# Substitutions in a minibinder against Yersinia pestis LcrH

The target was low calcium response locus protein H (LcrH), a type III secretion chaperone of Yersinia pestis. Its site was a largely helical surface of hydrophobic and aromatic side chains bordered by charged ones.

Target sequence: MQQETTDTQEYQLAMESFLKGGGTIAMLNEISSDTLEQLYSLAFNQYQSGKYEDAHKVFQALCVLDHYDSRFFLGLGACRQAMGQYDLAIHSYSYGAIMDIKEPRFPFHAAECLLQKGELAEAESGLFLAQELIADKTEFKELSTRVSSMLEAIKLKKEMEHECVDNP

Starting minibinder, 73 residues: SLRREAQEAFERFRRLAEEAGPTEDDRKLIAHVDFFFRNSPFDDPLHLMGIMVVLELFMEEIERRAANGGDSD

The two are predicted to dock like this:
Amino acid sequence: MQQETTDTQEYQLAMESFLKGGGTIAMLNEISSDTLEQLYSLAFNQYQSGKYEDAHKVFQALCVLDHYDSRFFLGLGACRQAMGQYDLAIHSYSYGAIMDIKEPRFPFHAAECLLQKGELAEAESGLFLAQELIADKTEFKELSTRVSSMLEAIKLKKEMEHECVDNP
Amino acid sequence: SLRREAQEAFERFRRLAEEAGPTEDDRKLIAHVDFFFRNSPFDDPLHLMGIMVVLELFMEEIERRAANGGDSD
Repeated sequence: MQQETTDTQEYQLAMESFLKGGGTIAMLNEISSDTLEQLYSLAFNQYQSGKYEDAHKVFQALCVLDHYDSRFFLGLGACRQAMGQYDLAIHSYSYGAIMDIKEPRFPFHAAECLLQKGELAEAESGLFLAQELIADKTEFKELSTRVSSMLEAIKLKKEMEHECVDNP
Repeated sequence: SLRREAQEAFERFRRLAEEAGPTEDDRKLIAHVDFFFRNSPFDDPLHLMGIMVVLELFMEEIERRAANGGDSD
């Protein structure tokens, strides 16, 4: 009893230090980066094939194994979004965004979900956040175009109402 | 509740960051938490615990910077 309590405290302290140092459950179990990449490729292929429930299960396992790899939370959210589970998708994107505060795809895809929910003001807010994270990074050029197009569509909706009044 | 504890941790982080002069990363984290707390029914215990861990790491970094303010590289 005392021995187990003392070992539990030492384990908890070691786990906290390990996590704060960037440790993952995959590392504790000696699961290689190559293995994680193979699982990620499997989940990605299942998603691309429309097997969203199967992909969802693999992304969930990946999220447990490496809670710092934001790609896994992005994939989990994408599966949920594809299944029309917009609140759950936003939840997954929320966690991923906090794990990777420089990744614009999290607020972008959350904004897509918010648009589907009819939450225009919050969708616009997410798009502004995504735009700020994109800045001028070339790896996000395609995403930058999509963000700009969606923001313009919201603005044009308001301007078209004005122009429609002027030219019914 | 765990959601309330996460919100209290966020408010503590925001206060510490504002007092110390928030970095760009601090501002990004604030923006993410503000946006996503408004738009997510955060009631998943694992996610709430993960958020609190990230907030604690950011607060520790704020305190480290404050302690080393005149001694930075």

All structures and binding effects described here, however plausible, were computed rather than measured. Residues belong to the binder unless marked as the target's.

## Trial 1: D25->Y + K28->G

In helix 2, D25 and K28 both lay against target I101, and K28 also reached target L133. Relative to the starting design, predicted binding was far worse. No reliable pose emerged, but glycine may have both removed packing and destabilized the helix.

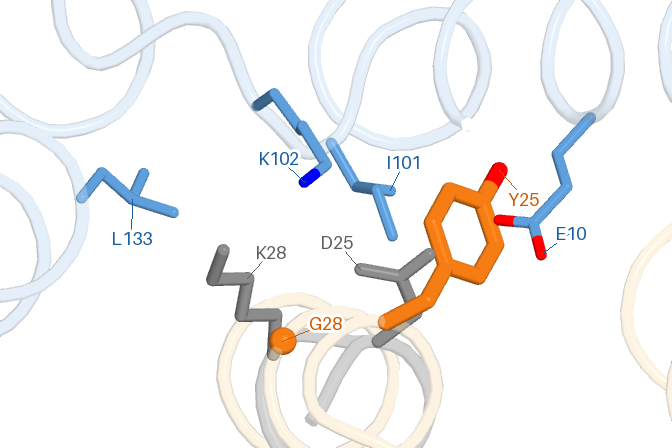
D25->Y + K28->G with target E10, I101, K102 and L133; old side chains are gray, new ones orange and target residues blue. Here and below, any dashes link polar atoms that lie close in one sampled model; the text follows the consensus of the predictions, so the two can differ.

## Trial 2: K28->D + R38->N

K28 touched target I101 and L133, while R38, further along helix 2, formed a salt bridge with target E122 and a hydrogen bond with target S125. The pair appeared to impair modelled binding severely. D28 paired with target K102, but N38 made no stable contact, and N39 and S40 lost hydrogen bonds. Disrupting this polar cluster probably outweighed the new bridge.

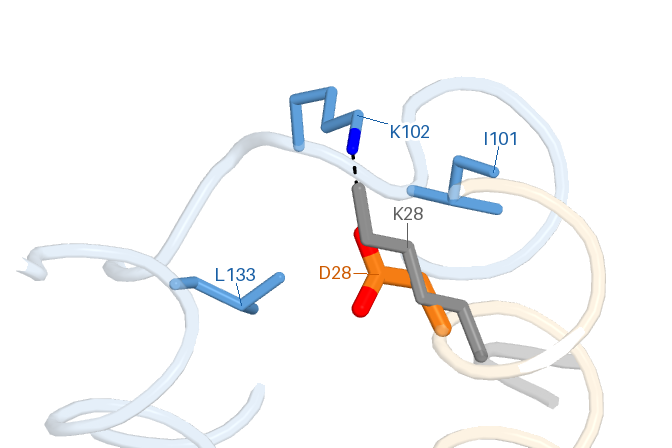
K28->D with target I101, K102 and L133.

## Trial 3: R38->K + G50->E

R38 held target E122 and S125, and G50 in helix 3 grazed target Y95 and M99. Following these substitutions, the target was predicted to be bound far less well. E50 hydrogen-bonded to target H67, but K38 scarcely reached target E122. Lysine may have lacked arginine's reach, or position 50 may have lacked room.

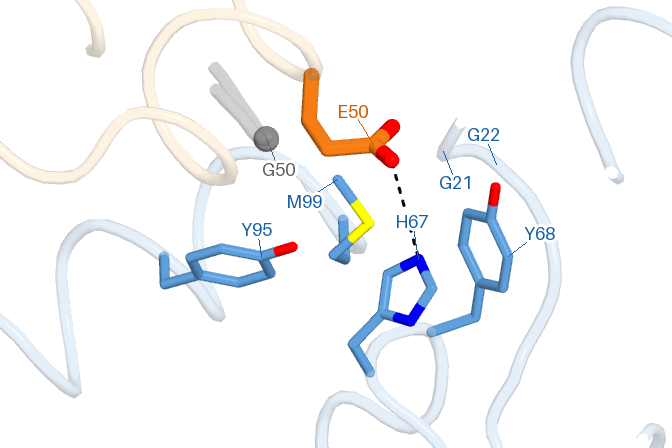
G50->E with target G21, G22, H67, Y68, Y95 and M99.

## Trial 4: F42->I + L57->R

Loop residue F42 rested on target H91, and L57 in helix 3 on target K20. So edited, the binder was expected to bind more strongly, and it became the running best. I42 kept the histidine contact, while R57 only brushed target G22. The contacts did not explain the gain.

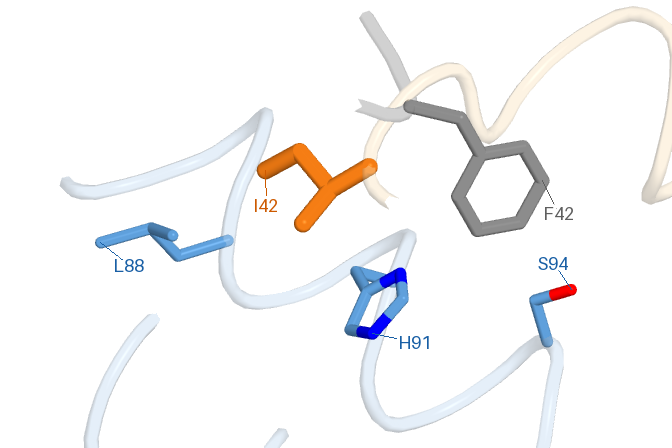
F42->I with target L88, H91 and S94.

## Trial 5: E11->A + H32->N + I51->V

E11 in helix 1 had no stable partner, H32 touched target A97, I101, L129 and L133, and I51 touched target Y95 and I98. This form performed better in prediction and became the running best. N32 hydrogen-bonded to the backbone of target I101, V51 kept both partners, and A11 remained unengaged. Smaller side chains may have eased the fit, although no substitution was isolated.

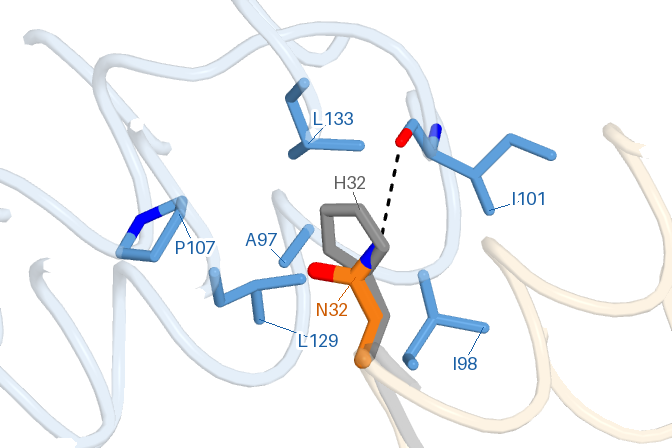
H32->N with target A97, I98, I101, P107, L129 and L133.

## Trial 6: R4->A + K28->L + H47->L

R4 had no stable partner, K28 met target I101 and L133, and H47 in helix 3 met target F73 and Y95. The computed verdict was much weaker binding. L28 contacted target K102 and L133, L47 contacted target S94 and Y95, and L29 left target I98 and I101. Looser packing around target I101 possibly contributed.

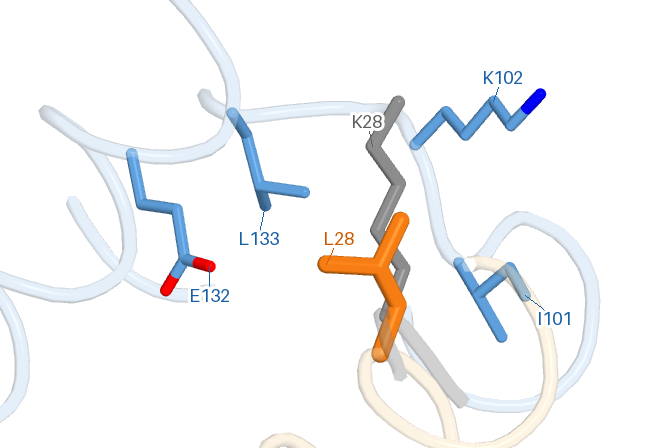
K28->L with target I101, K102, E132 and L133.

## Trial 7: N32->L + P41->E

N32 bonded to the backbone of target I101, and loop residue P41 grazed target H91. Compared with the running best, predicted binding was about equivalent, and neither change was kept. L32 nestled against target A97, I101, P107 and L129, perhaps offsetting the lost bond, while E41 stayed peripheral.

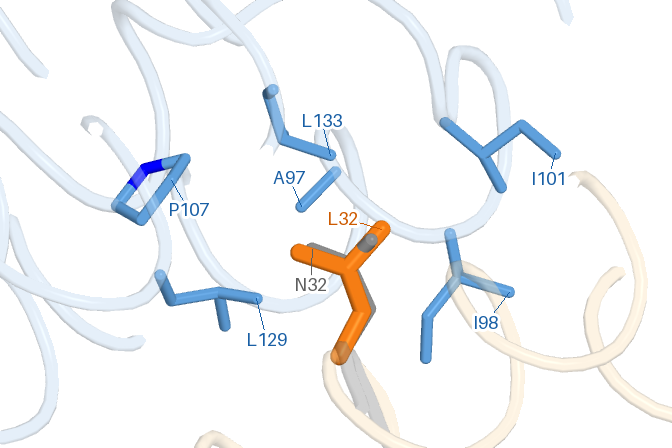
N32->L with target A97, I98, I101, P107, L129 and L133.

## Trial 8: I42->F + R57->L

I42 now lay against target Y95, and R57 had no stable partner. Restoring the original residues appeared to impair computed binding greatly. F42 met target D87, L57 brushed target K20, and S40 lost target I90 and S94. The result agreed with trial 4, and the bulkier ring may have displaced the loop.

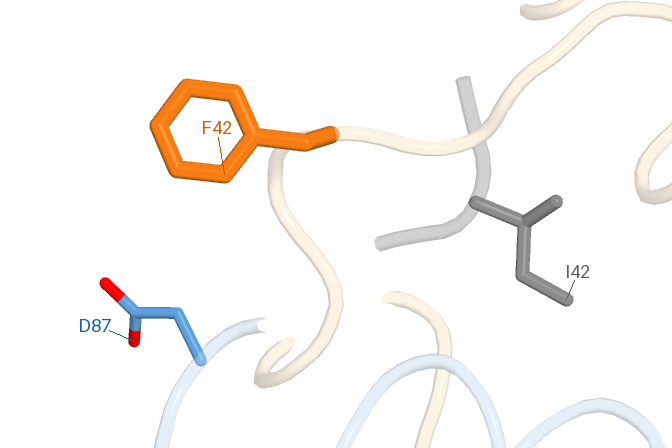
I42->F with target D87, the old binder superposed on the new pose.

## Trial 9: M49->Y + E56->L

In helix 3, M49 touched target L19, while E56 made no lasting contact. After these substitutions, the target was predicted to be bound less well. Y49 hydrogen-bonded to target E16 and L56 met target K20. S40 again lost target I90 and S94, which may have outweighed those additions.

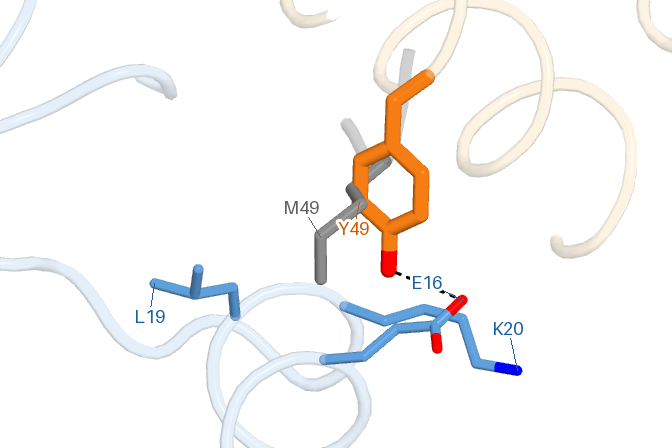
M49->Y with target E16, L19 and K20.

## Trial 10: V33->Y + F36->Y

In helix 2, V33 touched target I98, and F36 sat among target Y93, S94, A97, F106, P107 and A110. With both tyrosines, the binder was expected to bind about as strongly, and the running best stood. Y33 only skimmed target I98, while Y36 settled against target H91, S94, Y95 and I98. This surface apparently accepted a ring in more than one placement.

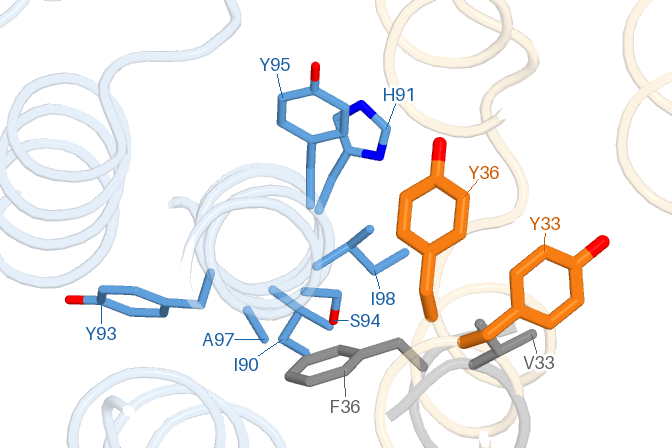
V33->Y + F36->Y with target I90, H91, Y93, S94, Y95, A97 and I98.

## Trial 11: K28->I + M49->Y

K28 touched target I101 and L133 near the like-charged target K137, and M49 touched target L19. This form outperformed the running best in prediction and replaced it. I28 contacted target I101, K102 and L133, and Y49 spread across target E16, L19 and K20. Relieved repulsion and broader packing were plausible causes. Y49 had also featured in the trial 9 loss, so context probably mattered.

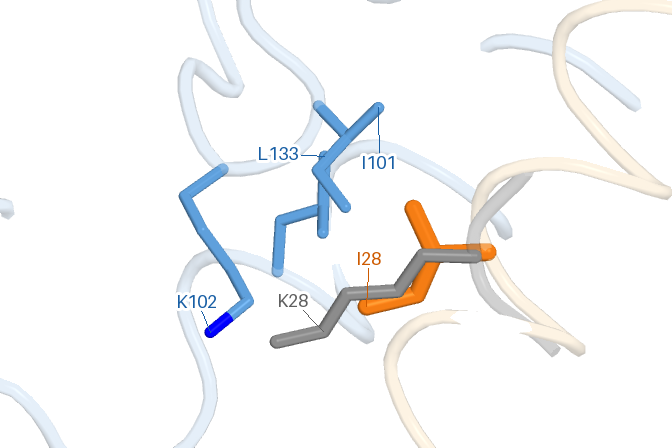
K28->I with target I101, K102 and L133.

## Trial 12: L16->M + H47->L + Y49->F

L16 had no stable partner, H47 touched target F73 and Y95 and hydrogen-bonded to target H91, and Y49 covered target E16, L19 and K20. The computed verdict was little change, and nothing was carried forward. M16 stayed unengaged, L47 touched the same partners, and F49 retained target L19 and K20. Packing seemed to matter more than polar groups here.

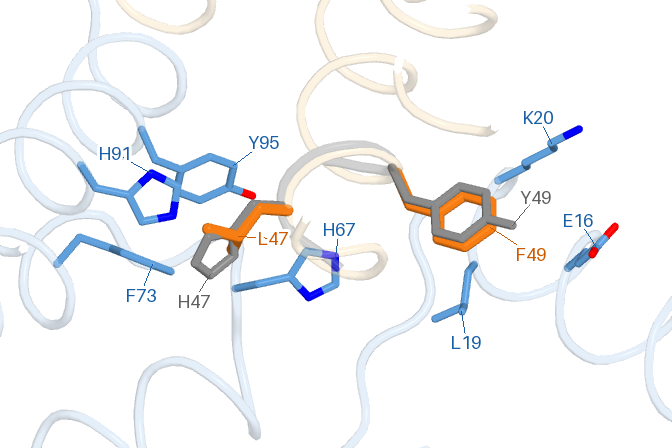
H47->L + Y49->F with target E16, L19, K20, H67, F73, H91 and Y95.

## Trial 13: F36->Q + H47->R + G50->L

F36 lay against target H91, S94, Y95 and I98, and H47 against target F73, H91 and Y95. G50 skimmed target H67, Y68, Y95 and M99. Relative to the running best, predicted binding was far worse. Q36 and R47 both hydrogen-bonded to target S94, and L50 engaged the residues glycine had skimmed. Losing the ring at 36 or crowding position 50 may have been responsible.

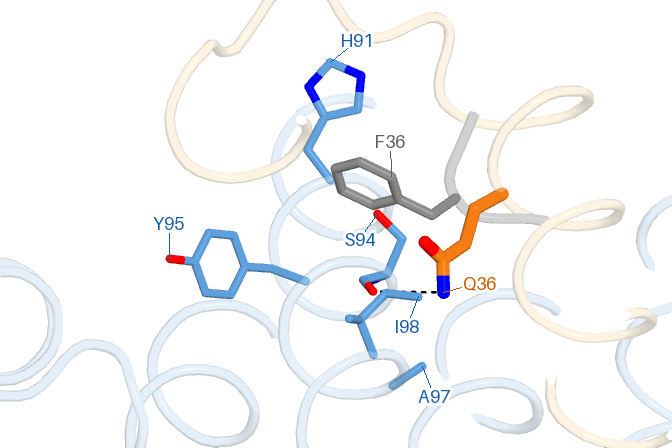
F36->Q with target H91, S94, Y95, A97 and I98.

## Trial 14: F36->H + I42->L

F36 covered target H91, S94, Y95 and I98, and I42 touched target H91. The pair appeared to leave modelled binding about unchanged and was not retained. H36 hydrogen-bonded to target S94 and kept most of the packing, suggesting that a flat ring sufficed. L42 made no lasting contact.

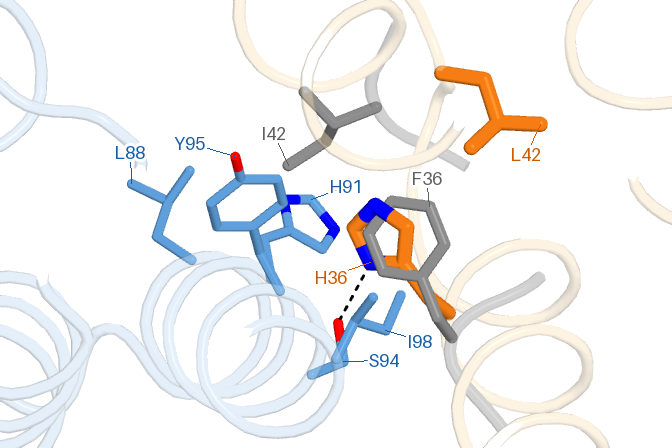
F36->H + I42->L with target L88, H91, S94, Y95 and I98.

## Trial 15: I28->M + S40->L + G50->V

I28 touched target I101, K102 and L133, loop residue S40 hydrogen-bonded to target H91, and G50 faced target Y95 and its neighbours. Following these changes, the target was predicted to be bound far more weakly. M28 kept its partners, L40 met target I90 and H91 without the bond, and V50 met target Y95. The pose shifted, possibly from added bulk at 40 or 50.

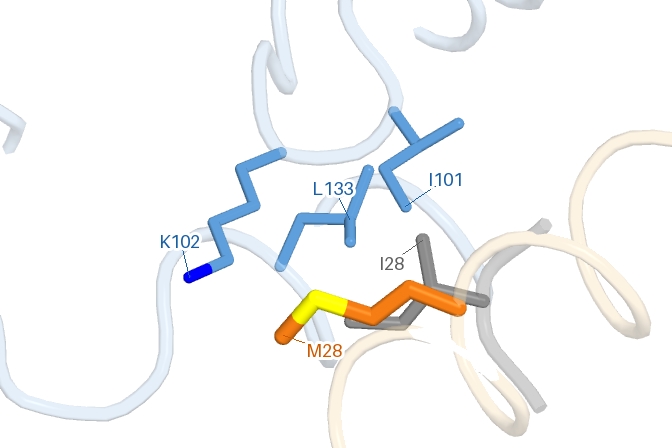
I28->M with target I101, K102 and L133.

## Trial 16: I42->E + H47->D + Y49->M

I42 touched target H91, H47 engaged target F73, H91 and Y95, and Y49 covered target E16, L19 and K20. Thus edited, the binder was expected to bind about as well, and the running best remained. E42 only brushed target H91, but D47 preserved the hydrogen bond to it and M49 kept tyrosine's partners, which probably explained the tolerance.

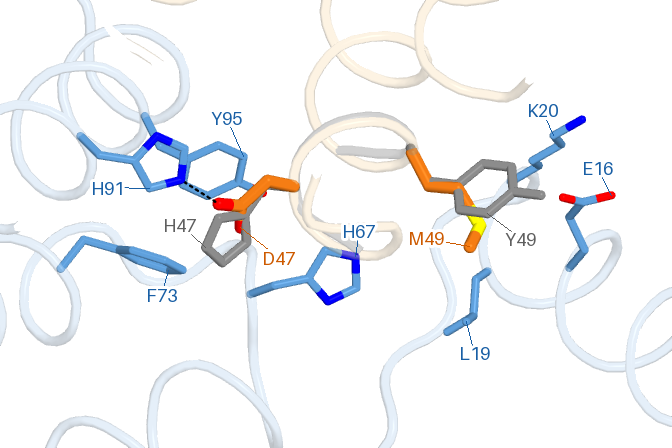
H47->D + Y49->M with target E16, L19, K20, H67, F73, H91 and Y95.

## Trial 17: S40->D + R57->Q

S40 hydrogen-bonded to target H91, and R57 grazed target G22. This form performed worse than the running best in prediction. D40 bonded to target H91 and S94, Q57 brushed target K20, and E5 lost its salt bridge to that lysine. Partly burying a carboxylate may have cost more than its bonds returned, though losing arginine could also have mattered.

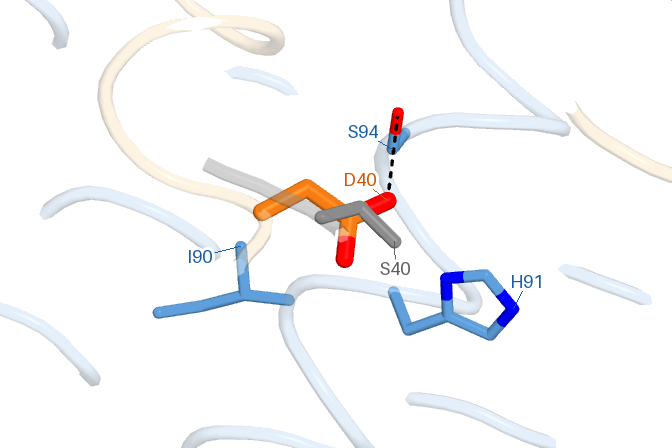
S40->D with target I90, H91 and S94.

## Final design and interface preferences

The best design came from trial 11 and carried E11->A + K28->I + H32->N + F42->I + M49->Y + I51->V + L57->R. It was predicted to bind far better than the starting design, with a confidently modelled interface.

Final sequence: SLRREAQEAFARFRRLAEEAGPTEDDRILIANVDFFFRNSPIDDPLHLYGVMVVLERFMEEIERRAANGGDSD

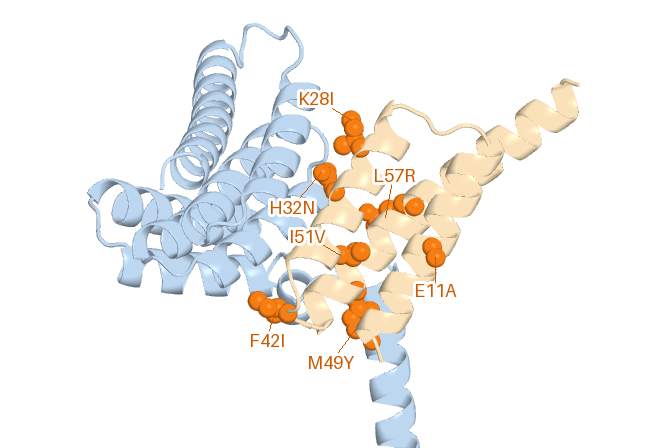
The final complex, with the target pale blue, the binder pale orange and side chains that differ from the start as orange spheres.

Because substitutions always came in groups, preferences at single positions remained inferences. The predictions favored a hydrophobic face on helix 2, with I28 on target I101 and L133, F35 on target A110 and L114, and an aromatic ring at 36 over target S94, Y95 and I98. Hydrophobicity at 28 was no guarantee, since leucine and methionine there accompanied large losses. Asparagine or leucine suited position 32. Beside this face, R38 and N39 held target E122, and the small, neutral S40 held target H91.

On helix 3, the predictions favored tyrosine, phenylalanine or methionine at 49 against target L19 and K20, valines at 51 and 54 against target Y95, I98 and M99, and arginine at 57 despite its scant contact. Position 47 accepted histidine, leucine or aspartate, and loop position 42 accepted isoleucine, leucine or glutamate. The predictions disfavored designs that replaced R38, S40 or G50, removed the ring at 36, placed glycine or aspartate at 28, or combined F42 with L57.